Substitutions in a minibinder against a Nocardiopsis XRE-family regulator

Target, a Nocardiopsis transcriptional regulator with an XRE-family helix-turn-helix domain: MLTHRIDRNALRRTRERKGYSVPDLARRVGASAQHLYRIEWGQRQPSPRLYRALTEALEADEGDLLVPEPPQPPG

Starting binder, 87 residues: MEEKIEEIKELIKEIIALLAKYPGDPASRPHKDYFEWVLAELNKAKTVEEKRKILMEIKELLEPEVPKFRPEERKIVKEILKIIEQL

The two are predicted to dock like this:
Amino acid sequence: MLTHRIDRNALRRTRERKGYSVPDLARRVGASAQHLYRIEWGQRQPSPRLYRALTEALEADEGDLLVPEPPQPPG
Amino acid sequence: MEEKIEEIKELIKEIIALLAKYPGDPASRPHKDYFEWVLAELNKAKTVEEKRKILMEIKELLEPEVPKFRPEERKIVKEILKIIEQL
Repeated sequence: MLTHRIDRNALRRTRERKGYSVPDLARRVGASAQHLYRIEWGQRQPSPRLYRALTEALEADEGDLLVPEPPQPPG
Repeated sequence: MEEKIEEIKELIKEIIALLAKYPGDPASRPHKDYFEWVLAELNKAKTVEEKRKILMEIKELLEPEVPKFRPEERKIVKEILKIIEQL
């Protein structure tokens, strides 16, 4: 199972493409606007439940909002 | 208390204007959007206590972000934080 962090730039780009403000997205996913600002500013990572709610609200595919796994070193 | 809150609102308007001068900086729009949201929340709040709670939350978010602002913006952010501490 891969361990990933939310890519705050992908989150912001996807939110903006969908036309949501941070407060609008926060309301849709049941989080405070302040908490979502912290996530986009890199101060927090969402819980797994919040991550799923964000993905659903933004109609993103699995992994679209995540930092890609770094290249694995040889051997 | 109310006089200090109005002073903070004026400083927020000032930093919004400064952030608008640098639209090509990827930090400027997210910072500007946040301050605009704060100003709207302060204008919607009905009591001094509601406004004070909003300001305490923004203090918590802004303190670690101070170094990320441009120097002229940072001066305003520090002044906002100083006045919030007086509430």

The site on the target was mostly helical. It included the aromatic Tyr37 and Trp41, the small nonpolar Pro23 and Ala33, the polar Gln34 and the charged Arg12, Glu16, Arg38 and Glu40, with Gln43 in a loop. The binder met it with its second and third helices. All structures and binding changes described here came from computation, and none was measured. Each round began from the best design so far, called the template.

Round 1 put methionine in place of Leu61, in the binder's third helix, and this was predicted to be highly favorable to binding. Leucine had rested against target Arg38 and Trp41, with a backbone hydrogen bond to target Gln43. Methionine kept these contacts and also reached target Tyr37, although binder Glu57 lost a backbone hydrogen bond to target Gln34. The longer, flexible side chain probably fitted the aromatic surface more fully. This variant became the template.

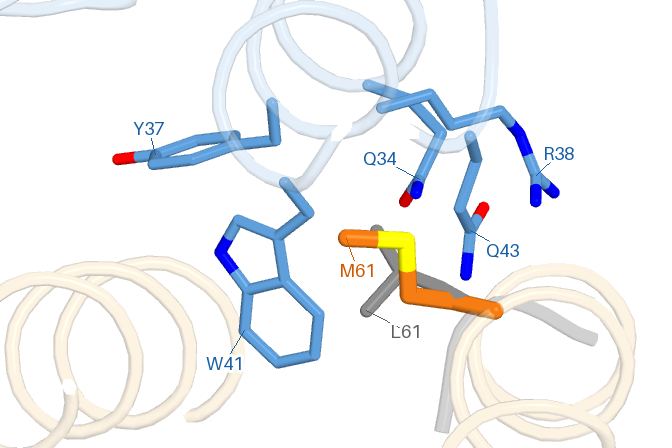
Methionine (orange, new) in place of Leu61 (gray, old), with target Gln34, Tyr37, Arg38, Trp41 and Gln43 in blue. The close-ups each come from a single predicted structure, whose polar contacts are dashed; the text goes by what most predictions agree on, which may be fewer bonds.

In round 2, with lysine in place of His31 in the second helix, the modelled complex was about as tight as the template's. Both side chains lay against target Trp41, suggesting that lysine's aliphatic stem could stand in for the histidine ring. The template was unchanged.

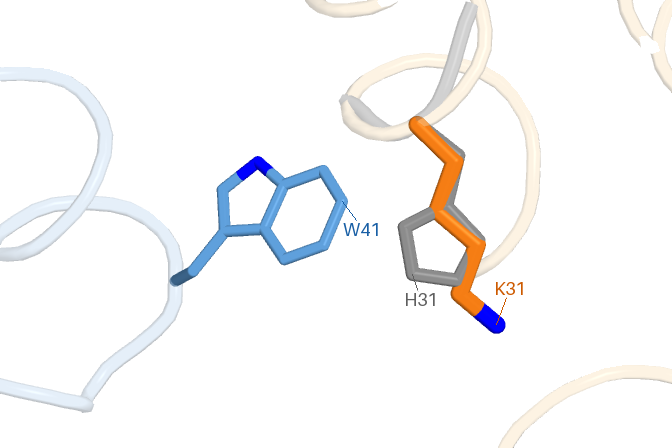
Lysine in place of His31, beside target Trp41.

Round 3 combined glutamate in place of Arg29, isoleucine in place of Pro30, tryptophan in place of Tyr34 and methionine in place of Glu60. The variant was expected to fall far short of the template in binding and was set aside. In the template, Arg29 and Glu60 formed salt bridges with target Glu16 and Arg38, respectively, and Pro30 touched target Arg12. Binder Tyr34 hydrogen-bonded to target Gln34 and lay against target Tyr37 and Trp41. The variant could not be placed reliably on the target. Removing the charge pairs may have contributed, but no single substitution could be blamed.

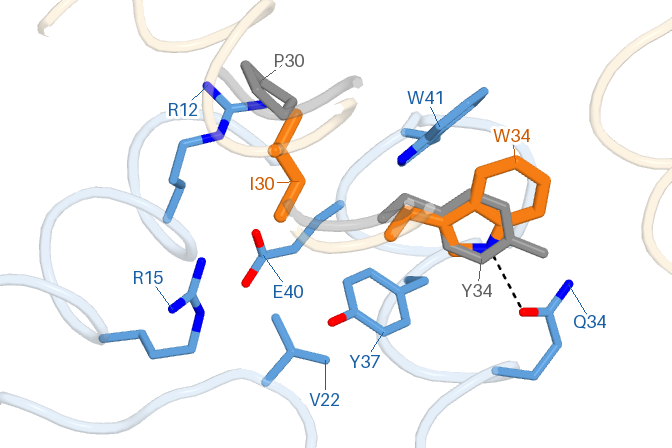
Tryptophan in place of Tyr34 and isoleucine in place of Pro30, with target residues including Arg12, Gln34, Tyr37 and Trp41.

In round 4, leucine in place of Pro30 was expected to strengthen the complex. Where proline had touched target Arg12, leucine settled against target Tyr37, Glu40 and Trp41. Binder Pro26 now met target Arg12, and binder Asp33 gained a backbone hydrogen bond to target Tyr37. Covering the aromatic rings with a hydrophobic side chain was the likely benefit. Leu30 joined Met61 in the template.

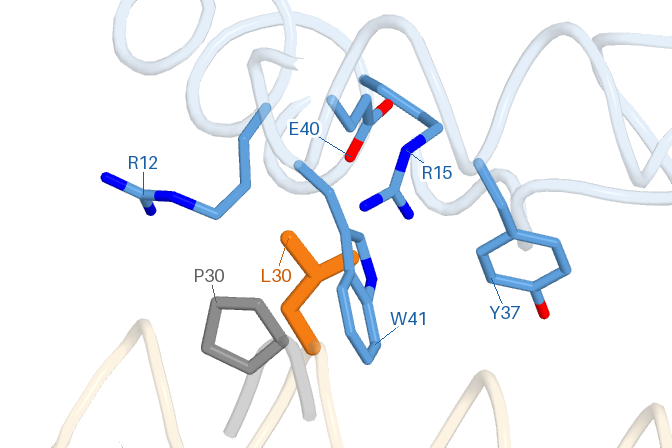
Leucine in place of Pro30, near target Arg12, Tyr37, Glu40 and Trp41.

Round 5 brought lysine in place of Tyr34, glutamine in place of Glu57, proline in place of Met61 and glycine in place of Glu65. Together they were predicted to be very unfavorable to binding, and the template stayed. Binder Tyr34, Met61 and Glu65 had all pressed against target Trp41, while Glu57 had paired with target Arg38. No trustworthy arrangement of the complex emerged. Much of the packing around the tryptophan was probably gone, and proline and glycine both tend to destabilize helices, but these effects could not be separated.

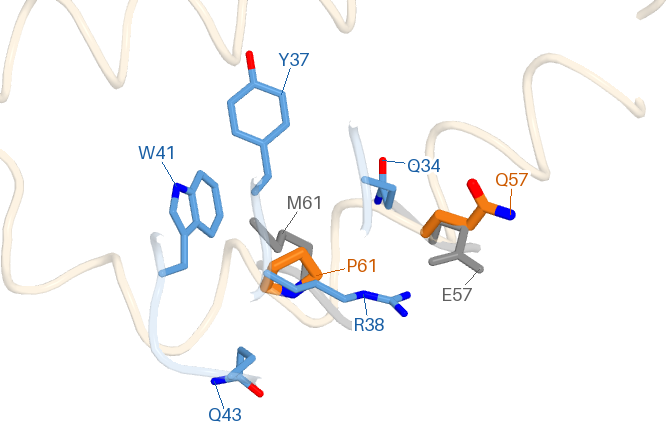
Proline in place of Met61 and glutamine in place of Glu57, with target Gln34, Tyr37, Arg38, Trp41 and Gln43.

In round 6, the complex with serine in place of Leu30 was computed to be looser than the template's. Serine hydrogen-bonded to target Trp41 but gave up leucine's packing against target Tyr37, Glu40 and Trp41. Binder Phe69 also lost touch with that tryptophan. The new bond apparently did not repay the lost nonpolar contact, and Leu30 was kept.

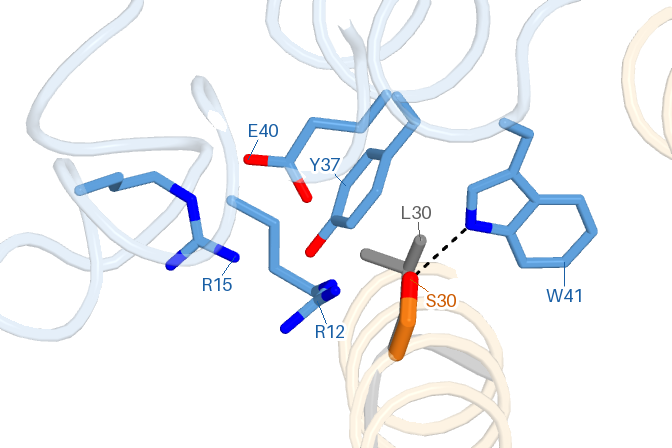
Serine in place of Leu30, near target Tyr37, Glu40 and Trp41.

Given arginine in place of Glu65, in the third helix, the round 7 variant was expected to bind far less well than the template. Arginine still lay against target Trp41 but lacked glutamate's hydrogen bond to target Gln43. Binder Tyr34 parted from target Gln34, and binder Glu57 lost its salt bridge to target Arg38, though binder Asp33 gained a hydrogen bond to target Tyr37. The longer, oppositely charged side chain seemed to disturb the interface well beyond its own position. Glu65 stayed.

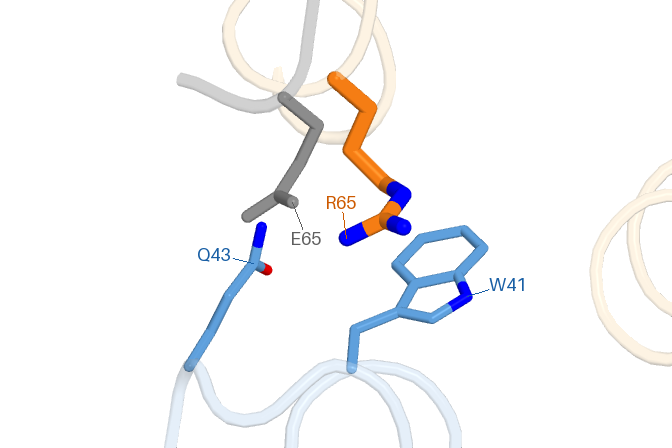
Arginine in place of Glu65, beside target Trp41 and Gln43.

In round 8, glutamate in place of Asp25 was expected to leave the strength of the complex essentially unchanged. Neither side chain made lasting contact with the target from this binder loop, and the charge was the same. The substitution was not carried forward.

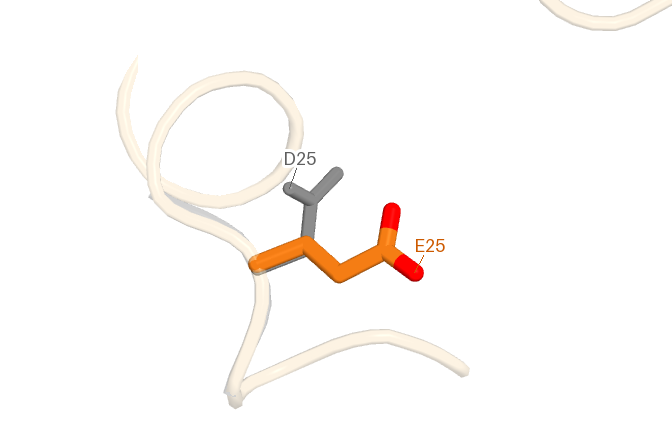
Glutamate in place of Asp25, with no target residue near enough to be drawn.

Round 9 combined lysine in place of His31, asparagine in place of Asp33, glutamine in place of Glu57 and leucine in place of Ile58. The set was predicted to favor binding. Lys31 kept the contact with target Trp41, and Asn33 the backbone hydrogen bond to target Tyr37. Gln57 still touched target Gln34 but had no salt bridge to target Arg38, and position 58 remained out of steady contact. These contacts did not explain the gain. Asp33 had sat near target Glu16 in the starting design, so removing its charge may have helped, but this was not tested alone. All four substitutions entered the template.

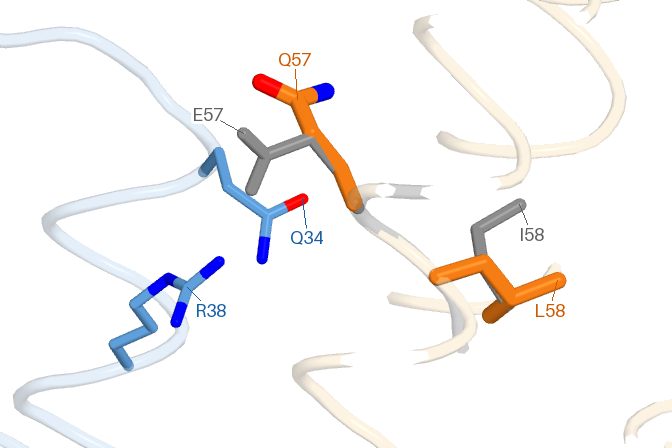
Glutamine in place of Glu57 and leucine in place of Ile58, with target Gln34 and Arg38.

In round 10, with valine in place of Met61, the modelled complex was much looser than the template's. Valine retained the contacts with target Arg38, Trp41 and Gln43 but, like the original leucine, did not reach target Tyr37. Binder Leu62 also came away from target Trp41. Reach therefore seemed to matter here as well as hydrophobicity, and valine's branching also suits helices poorly. Met61 was kept.

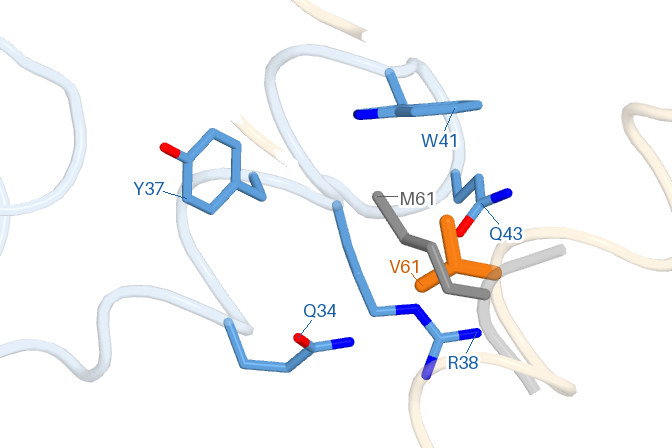
Valine in place of Met61, among target Gln34, Tyr37, Arg38, Trp41 and Gln43.

Given tyrosine in place of Pro26, early in the second helix, the round 11 variant was expected to trail the template in binding by a wide margin. Tyrosine kept proline's contact with target Arg12 and added one with target Glu16, so lost contacts were not the explanation. Proline's rigidity may have helped to shape the start of the helix. The template was unchanged.

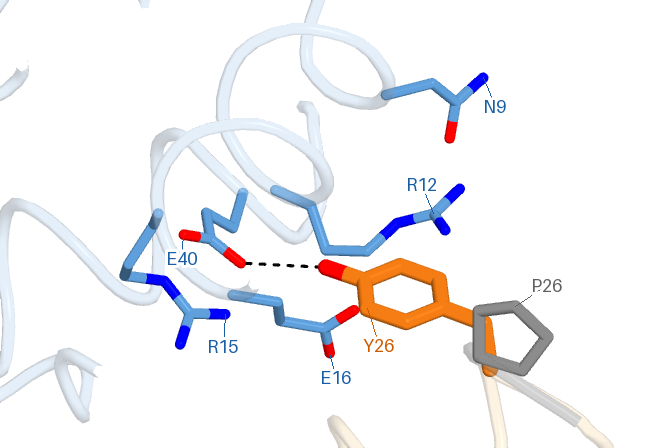
Tyrosine in place of Pro26, with target residues including Arg12, Arg15 and Glu16.

In round 12, glutamate in place of Leu30 was expected to weaken the complex. Glutamate turned toward target Arg12 and formed a salt bridge, but it abandoned leucine's packing on target Tyr37 and Trp41 and lay near the like charge of target Glu40. As with serine, a polar interaction seemed a poor exchange for covering the rings. Leu30 stayed.

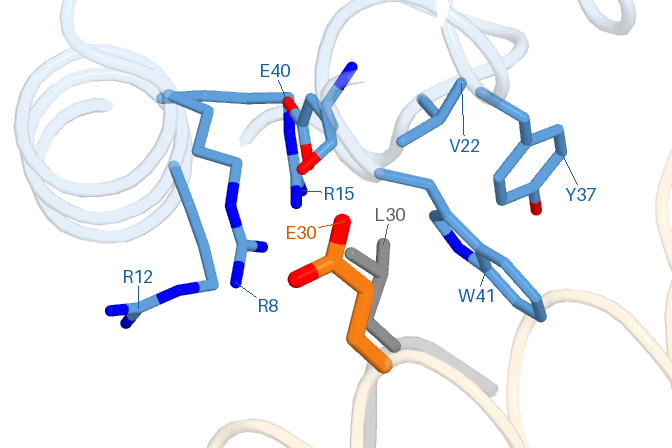
Glutamate in place of Leu30, with target residues including Arg12, Tyr37, Glu40 and Trp41.

Round 13 put lysine in place of Pro26, which was predicted to be unfavorable to binding. Lysine still touched target Arg12 but brought a positive charge close to it. Repulsion may have contributed, although uncharged tyrosine had fared worse, which suggested that proline's compact, rigid shape mattered. Pro26 was kept.

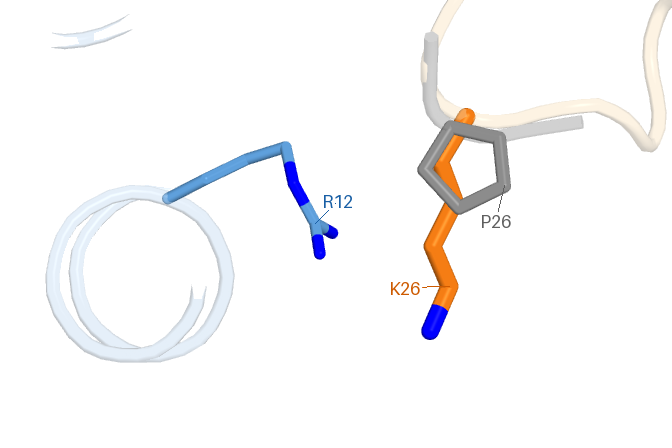
Lysine in place of Pro26, beside target Arg12.

In round 14, the complex with glutamate in place of Gln57 was computed to be about as tight as the template's. This return to the starting residue kept the contact with target Gln34 and restored the salt bridge to target Arg38. The bridge apparently added little, perhaps because binder Glu60 already paired with that arginine. It also suggested that Gln57 had not driven the gain in round 9. The template retained glutamine.

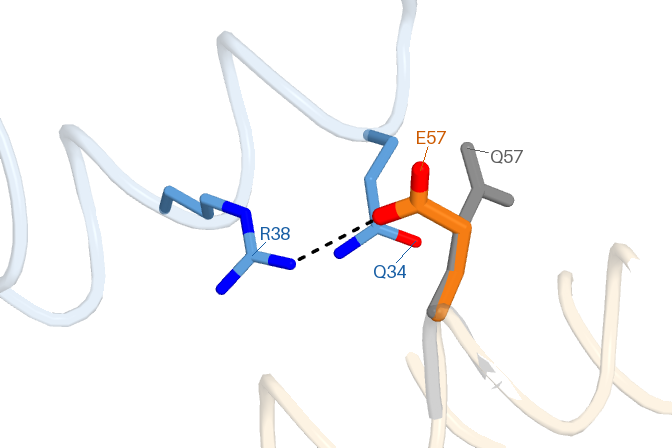
Glutamate in place of Gln57, with target Gln34 and Arg38.

Round 15 combined isoleucine in place of Leu30, methionine in place of Gln57, methionine in place of Glu60 and arginine in place of Met61. The variant was expected to bind much more weakly than the template and was dropped. Its position on the target was too uncertain for contacts to be read. Leu30 and Met61 had covered target Tyr37 and Trp41, Gln57 had touched target Gln34, and Glu60 had paired with target Arg38. Removing that acid while adding an arginine nearby could have caused repulsion, but individual effects were unresolved.

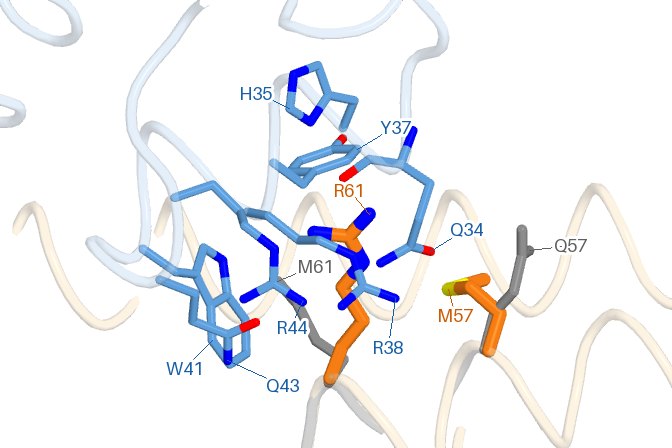
Arginine in place of Met61 and methionine in place of Gln57, laid onto the template's pose, with target residues including Gln34, Tyr37, Arg38 and Trp41.

Round 16 brought tyrosine in place of Leu30, aspartate in place of Glu60, arginine in place of Leu62 and serine in place of Pro64. Together they were expected to weaken the complex greatly. Tyr30 lay against target Arg12, Tyr37 and Trp41 and hydrogen-bonded to target Glu40 and Trp41. Asp60 kept the salt bridge to target Arg38 and added contacts with target Gln34, Trp41 and Gln43. Arg62, however, lost leucine's packing on target Trp41 and only grazed target Gln43, while Ser64 lost proline's faint contact with that glutamine. Binder Val66 reached target Trp41, but binder Pro26 and Arg29 left target Arg12, and Arg29's salt bridge to target Glu16 broke. The binder seemed to have shifted, with new contacts failing to offset the losses. The cause could not be assigned to one substitution, and the template stayed.

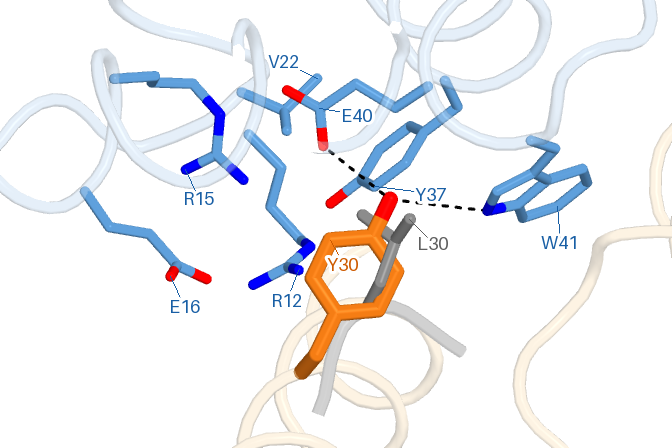
Tyrosine in place of Leu30, with target residues including Arg12, Glu16, Tyr37, Glu40 and Trp41.

The best design was the round 9 template, carrying Leu30, Lys31, Asn33, Gln57, Leu58 and Met61. Its interface was modelled with confidence, and it was predicted to bind far better than the starting binder.

Final binder: MEEKIEEIKELIKEIIALLAKYPGDPASRLKKNYFEWVLAELNKAKTVEEKRKILMQLKEMLEPEVPKFRPEERKIVKEILKIIEQL

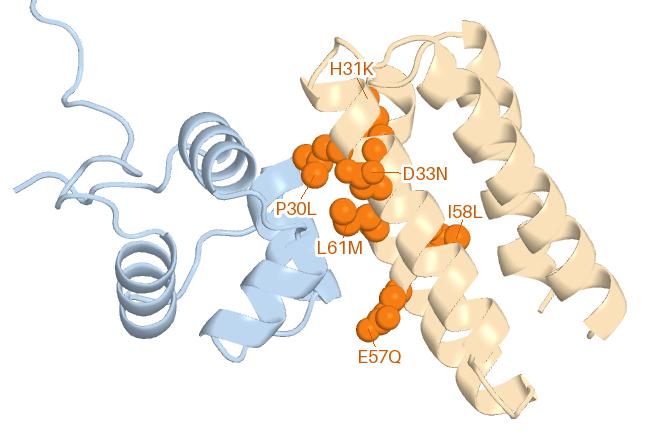
The whole final complex, with the target in pale blue, the binder in pale orange and the side chains that differ from the start as orange spheres.

The predictions favored a binder that covered target Tyr37 and Trp41 from both helices, with hydrophobic leucine at position 30 and long, flexible methionine at 61. They also favored rigid proline at 26, against target Arg12, and glutamate at 65, hydrogen-bonded to target Gln43. Binder Tyr34, Trp37, Leu62 and Phe69 supplied further packing, while Arg29 and Glu60 paired with target Glu16 and Arg38, though none of these was varied alone. Position 31 accepted histidine or lysine, 57 glutamate or glutamine, and 25 either acid. The predictions argued against serine or glutamate at 30, a short branched side chain at 61, tyrosine or lysine at 26 and arginine at 65, and more broadly against trading the packing on the target's aromatic rings for an extra hydrogen bond or salt bridge.